# Redesigning a minibinder for a RimI-like acetyltransferase

Our target is a ribosomal protein S18 acetylase RimI-like enzyme from the Terrabacteria group. Enzymes of the RimI type transfer an acetyl group to the N-terminus of ribosomal protein S18.

Target sequence: MTTPEASPSTNPSQRPATPADDSTVFAIDVEHFDSPDAQRLRAAQRLEIDRAYGGDTEPGDKPTAESIAVFFVARDEDGTPLACGGLRVVQDGITEIKRMYVRPESRGSGVAAAMLRRLEEAAIDLGSPALVLETGNEQKRAIGFYEREGFSRIANFGPYVGAPLSICYSKVL

The binder is a small helical protein of 71 residues.

Starting binder sequence: MMTREEAREAAKRFIRRGDREMAKKFAKGEVTLEEVLESLPSDLIRQAFLQLVESNGLEFVLDAVKEELSK

Nothing here has been measured: the structures and the effects on binding are all computed.

## The site

The target offers a mixed surface. Strand residues Q91, I94, A130, V132, S170, K171 and V172 supply much of its floor, and loops supply D92, G93, G127, P129, L173 and the stretch from S152 to F157. So there are greasy patches, one prominent acid at D92, and exposed backbone.

The starting binder meets this surface with two helices. On helix 1, A10 rests against target V172 and L173, while R13 and R17 reach the target's backbone around G127, S128 and L173. On helix 4, L44 and I45 cover I94 and its neighbors, Q47 and Q51 face the S152 to I154 loop, and L52 sits on V172. Just before helix 4, S42 hydrogen-bonds to D92.

## I45->L/E68->I

The first mutant changes two helix residues. I45 lies against target D92, I94 and P129; E68, on helix 5, has no lasting contact with the target.

Predicted binding is stronger, and this mutant becomes the working design. L45 keeps all three of I45's neighbors, and I68 still touches nothing on the target. Nearby, R13 gains contact with G127 and P129, and R17 with D92, while A10 loses V172 and L173. Leucine's different branching may suit this greasy spot slightly better, but the paired mutation at 68 means the gain can't be assigned.

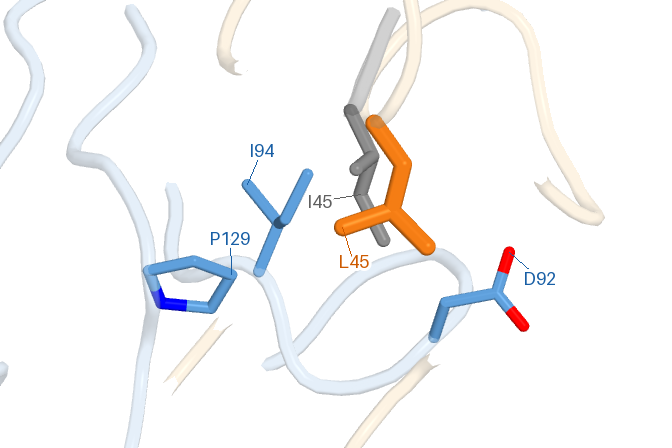
Close-up of I45->L with target residues D92, I94 and P129; the old side chain is gray, the new one orange and the target blue. Throughout, dashed lines are the polar contacts of just the one model drawn; some don't hold up in repeat predictions, and the text doesn't count them.

## S70->A

S70 sits in the loop near the binder's C-terminus, away from the target. This mutation removes its hydroxyl.

Predicted binding is essentially unchanged, so the working design keeps S70. A70 makes no target contact either. R17 no longer packs against D92 in this model, with no visible penalty. A small change away from the interface probably has little to act on.

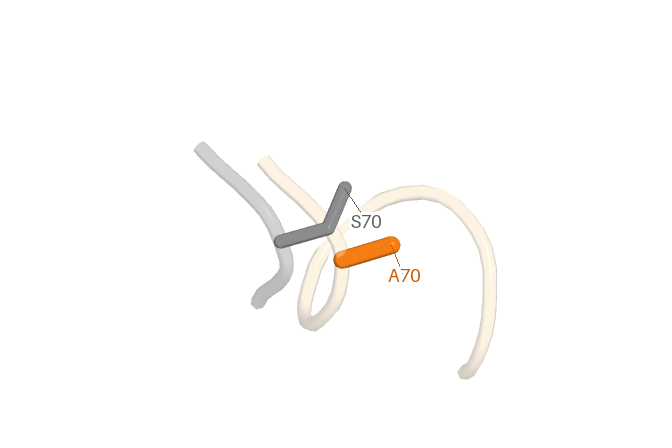
Close-up of S70->A, where no target residue is close enough to be drawn.

## S42->D/A48->L

Now two mutations at the interface. S42 hydrogen-bonds to target D92. A48, on helix 4, lightly grazes A130, S170 and V172.

Predicted binding is much weaker, and the working design stands. The model no longer settles on a trustworthy arrangement, so there are no new contacts to read. D42 would put a negative charge beside the negative D92, which likely repels it; L48 brings extra bulk to a close-fitting spot. The pair doesn't tell us which matters more.

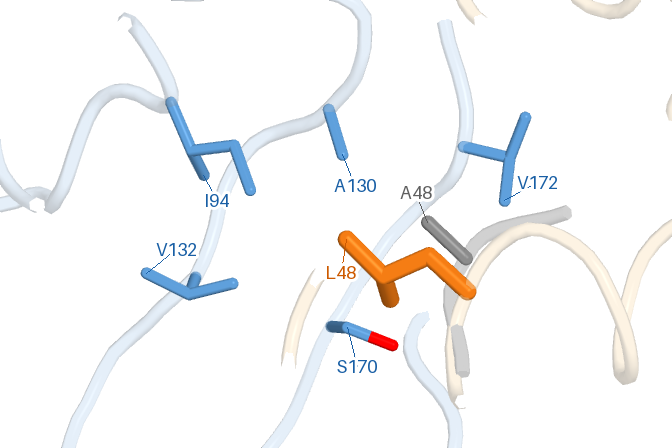
Close-up of A48->L with target residues I94, A130, V132, S170 and V172.

## A48->G

Here position 48 changes alone, and in the other direction: the methyl group of A48, which grazes A130, S170 and V172, is removed.

Predicted binding is weaker, and A48 stays. G48 only brushes V172. Elsewhere, R17 loses D92 and L45 loses P129. Glycine gives up a small greasy contact and also tends to loosen a helix, so either effect may contribute.

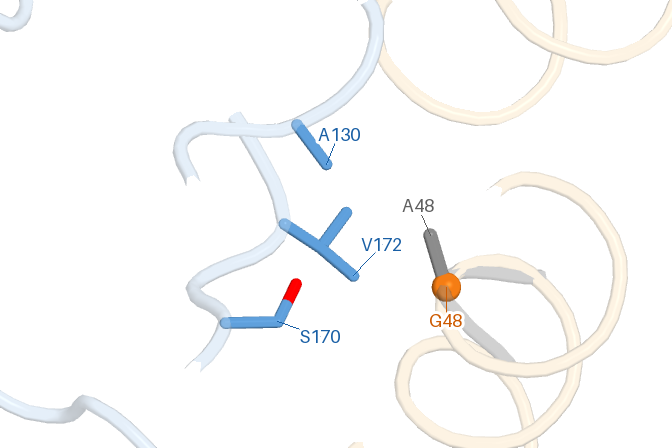
Close-up of A48->G with target residues A130, S170 and V172.

## A10->L/Q51->M

A10 on helix 1 sits lightly against V172 and L173. Q51 on helix 4 packs on S170 and hydrogen-bonds to both its side chain and its backbone. This mutant makes both residues greasy and fairly large.

Predicted binding is much weaker, and neither mutation is carried forward. The binding arrangement is no longer predicted reliably, so the new contacts can't be described. Methionine cannot replace glutamine's hydrogen bonds, and leucine may crowd the spot that alanine fills; the two effects remain tangled.

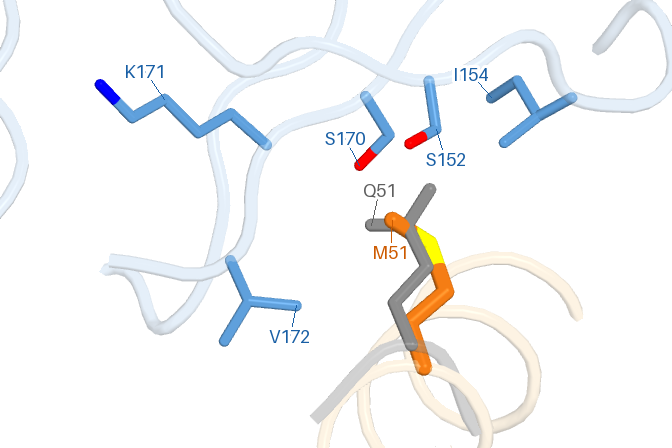
Close-up of Q51->M with target residues S152, I154, S170, K171 and V172.

## M2->A

M2, in the loop before helix 1, lightly touches V172 and L173. This mutation shortens it to a methyl group.

Predicted binding is weaker, and the working design keeps M2. A2 has no steady contact with the target, and F14 loses its packing on V172. The likely reason is simple: alanine is too small to cover the greasy surface that methionine reaches.

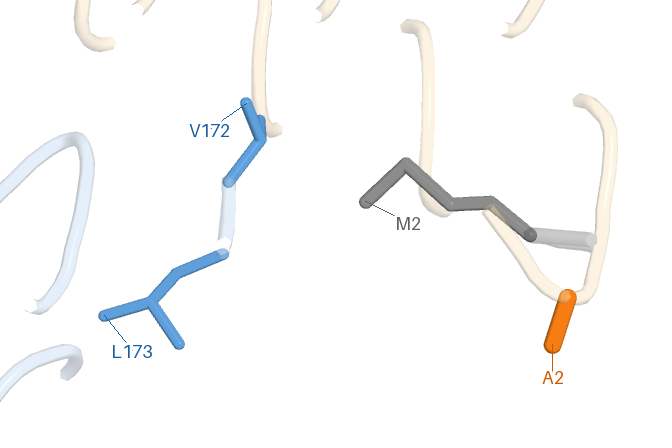
Close-up of M2->A with target residues V172 and L173.

## R13->Y

R13 is a busy residue on helix 1. It packs on I124, G127 and P129, and its side chain hydrogen-bonds to the backbone of S128 and L173. The mutation swaps a long, charged side chain for an aromatic one.

Predicted binding is much weaker, so R13 remains. No dependable pose emerges for Y13. Tyrosine has neither arginine's positive charge nor its capacity for several hydrogen bonds at once, which probably leaves the target's backbone poorly served.

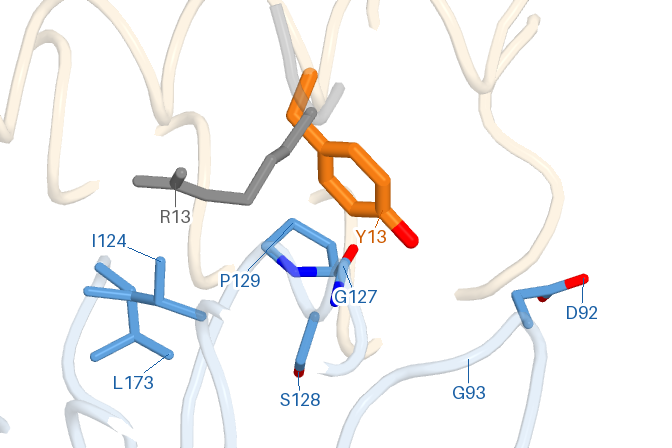
Close-up of R13->Y, the mutant laid onto the earlier design's pose, with target residues D92, G93, I124, G127, S128, P129 and L173.

## M2->I/L45->M

This mutant revisits two positions. M2 grazes V172 and L173, and L45 packs on D92, I94 and P129.

Predicted binding is much weaker, and the working design is unchanged. I2 finds no steady partner, while M45 keeps I94 and P129 but loses D92. R13 now packs on L173 and R17 hydrogen-bonds to the backbone of L126, yet R13 loses G127, F14 loses V172 and R17 loses D92. Both new side chains are still greasy, so shape may matter here as well as polarity, though the contacts don't separate the two mutations.

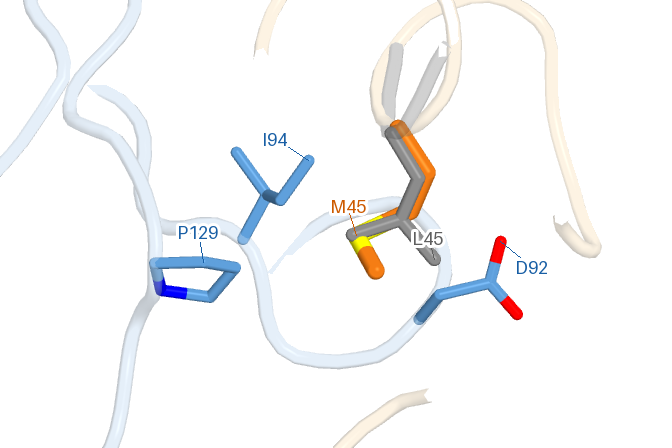
Close-up of L45->M with target residues D92, I94 and P129.

## R17->Y/D63->E

R17, on helix 1, packs on D92 and hydrogen-bonds to the backbone of G127. D63, on helix 5, has no steady target contact, and its mutation keeps the negative charge.

Predicted binding is stronger, and both mutations enter the working design. Y17 packs on D92, G93 and P129, and E63 remains clear of the target. R13 gains S128, while L45 loses I94. An aromatic ring can lie well against proline and glycine, which may outweigh the lost arginine charge near D92. Position 17 is the likelier source of the gain, but the pair leaves that unproven.

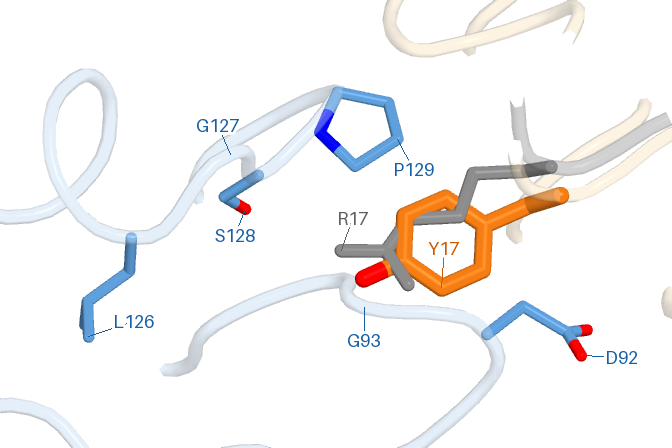
Close-up of R17->Y with target residues D92, G93, L126, G127, S128 and P129.

## F14->I/A48->L

F14 on helix 1 packs on P129 and V172. A48 grazes I94, A130 and V172. This mutant trims the first and enlarges the second.

Predicted binding is much weaker, and both old residues stay. I14 merely brushes V172 and loses P129, while L48 does pack on V172. R13 loses its contact and hydrogen bond at S128, and Y17 loses G93. Isoleucine lacks phenylalanine's broad aromatic face, and L48's new contact evidently doesn't compensate in the prediction.

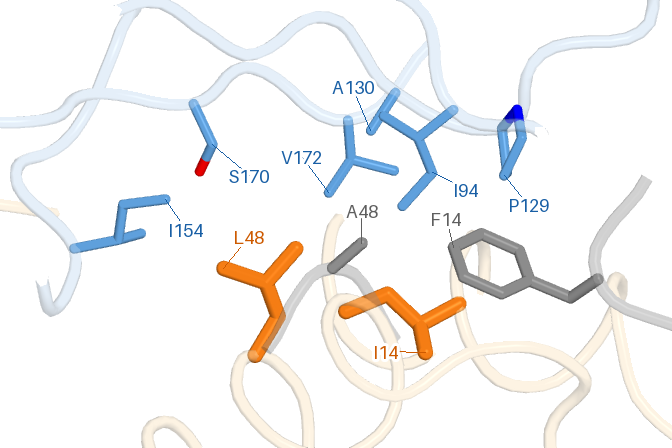
Close-up of F14->I and A48->L with target residues I94, P129, A130, I154, S170 and V172.

## L52->F

L52, on helix 4, packs on V172. The mutation keeps the position greasy but makes it larger and aromatic.

Predicted binding is stronger, and F52 joins the working design. It still packs on V172. Around it, M2 gains K171 and A10 regains V172 and L173, while R13 gives up G127 and S128, including a backbone hydrogen bond. The larger ring probably covers more of the greasy surface at V172, and since this mutation is alone, the gain belongs to it.

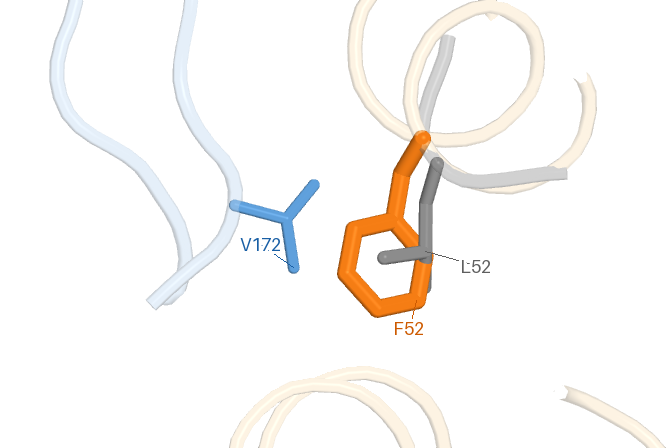
Close-up of L52->F, the old binder laid onto the new pose, with target residue V172.

## Q51->E

Q51 now packs on S152. This mutation barely alters its size but replaces a neutral amide with a negative charge.

Predicted binding is weaker, and Q51 stays. E51 still packs on S152; the recorded loss is elsewhere, where Y17 no longer hydrogen-bonds to the backbone of G93. A charge is costlier to bury than an amide, which may explain the drop, but the local contacts alone don't.

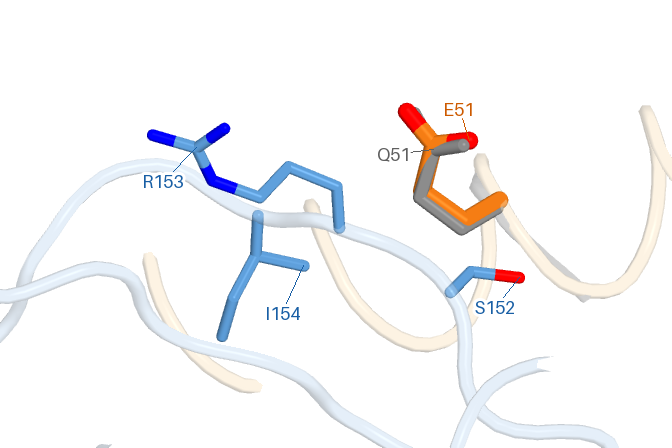
Close-up of Q51->E with target residues S152, R153 and I154.

## R46->K/S55->E

R46 on helix 4 has no steady target contact. S55, further along that helix, hydrogen-bonds to S152.

Predicted binding is weaker, and the working design holds. K46 still touches nothing on the target, and E55 only grazes S152. Replacing a small hydroxyl with a longer, charged side chain probably spoils that hydrogen bond, though K46 can't be fully excluded as a contributor.

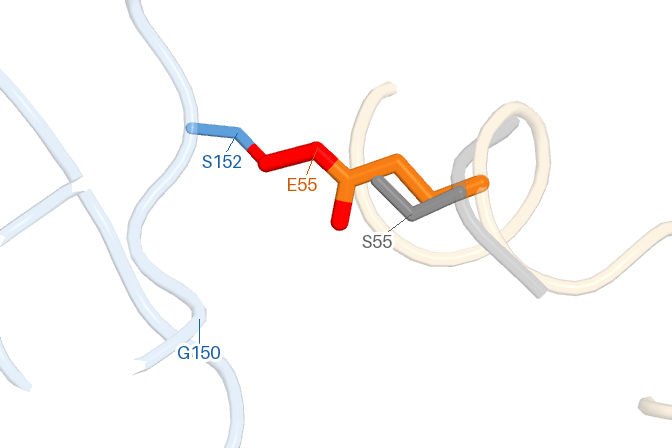
Close-up of S55->E with target residues G150 and S152.

## M2->Q/A48->W

M2 now packs on K171, and A48 grazes A130, S170 and V172. The mutant puts a polar side chain at the first position and a very large aromatic one at the second.

Predicted binding is much weaker, and neither mutation is kept. The model gives no reliable placement for either new residue. Tryptophan is probably too bulky where alanine fits closely, and glutamine is less greasy than methionine, but their shares can't be separated.

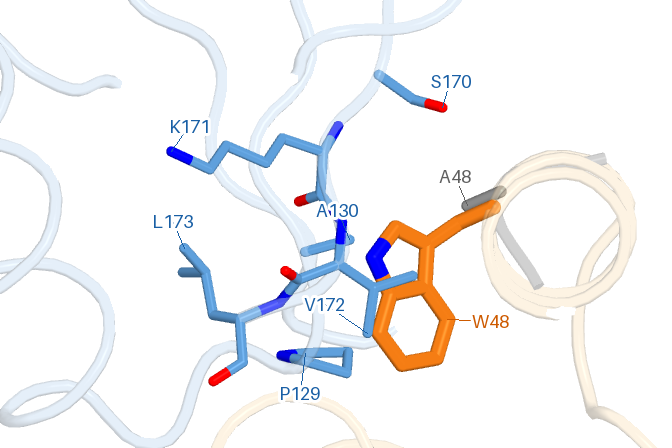
Close-up of A48->W, the mutant laid onto the earlier design's pose, with target residues P129, A130, S170, K171, V172 and L173.

## E6->R/S42->L

E6, on helix 1, lightly touches target R117, its opposite in charge. S42 still hydrogen-bonds to D92.

Predicted binding is much weaker, and the working design is retained. R6 shifts to a light touch on V172, and L42 packs on Q91 and D92. M2 loses K171, A10 loses V172, and Y17 loses its hydrogen bond to the backbone of G93. Leucine cannot hydrogen-bond to D92, and arginine would face R117 with like charge; either could hurt.

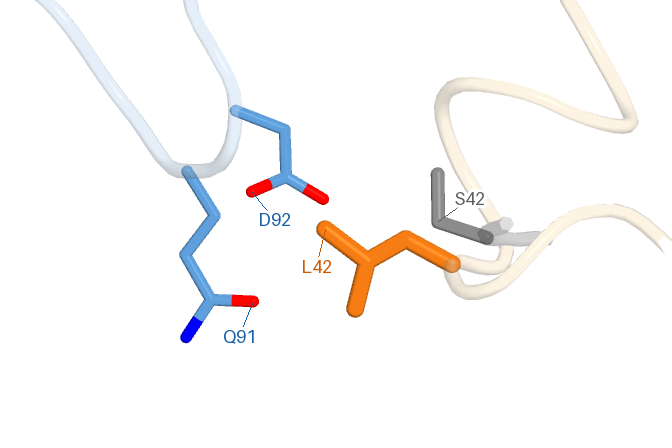
Close-up of S42->L with target residues Q91 and D92.

## R13->I/L45->T

R13 packs on I124 and hydrogen-bonds to the backbone of L173. L45 packs on D92, I94 and P129. One becomes greasy, the other smaller and more polar.

Predicted binding is much weaker, and the working design remains as it was. No pose is convincing enough to yield new contacts. Isoleucine can't make arginine's hydrogen bond, and threonine offers less greasy surface than leucine, so both changes plausibly cost something.

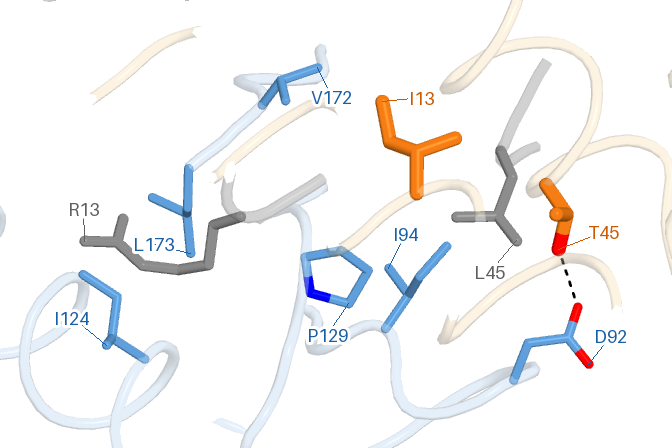
Close-up of R13->I and L45->T with target residues D92, I94, I124, P129, V172 and L173.

## The final design

The best design overall is the L52->F mutant, which also carries I45->L, E68->I, R17->Y and D63->E. Its predicted binding is much stronger than that of the starting binder.

Final binder sequence: MMTREEAREAAKRFIRYGDREMAKKFAKGEVTLEEVLESLPSDLLRQAFLQFVESNGLEFVLEAVKEILSK

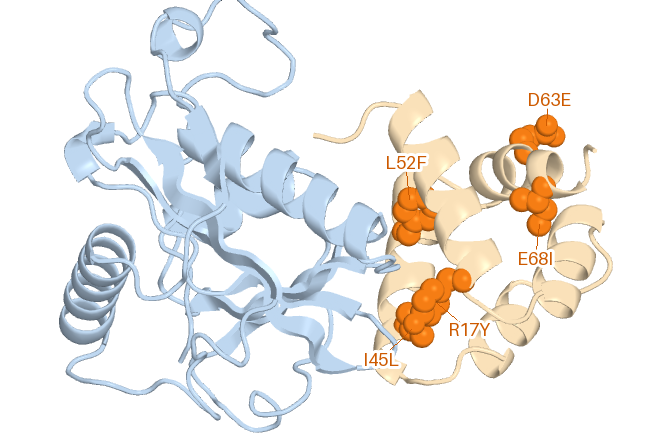
The whole final complex, with the target pale blue, the binder pale orange and the side chains that differ from the start shown as orange spheres.

## What this target wants from a binder

The predictions favor a greasy core with polar contacts around it. On helix 4, L44 and L45 cover the I94 region, and F52 covers V172. Leucine at 45 is the best choice seen, although every mutation there came with another. On helix 1, F14 bridges P129 and V172, and Y17 packs on D92 and P129 while hydrogen-bonding to the backbone of D92 and G93. An aromatic residue looks favorable at both positions, with the evidence at each coming from paired mutations.

Position 13 wants arginine: tyrosine alone is predicted to be much worse, and isoleucine fares no better in a pair. Position 2 favors methionine over alanine, and paired trials give no support to isoleucine or glutamine. Position 48 favors alanine: glycine alone weakens predicted binding, and leucine and tryptophan appear only in mutants that do much worse.

The polar positions need matching chemistry. Serine at 42 suits D92, whereas aspartate and leucine both appear in much weaker pairs. Glutamine at 51 is preferred to glutamate, and methionine does poorly in a pair. Serine at 55 hydrogen-bonds to S152, and a bulky acid there looks unhelpful.

So the predictions advise against adding negative charge beside D92, crowding position 48, or giving up R13's backbone hydrogen bonding for a greasy or aromatic side chain.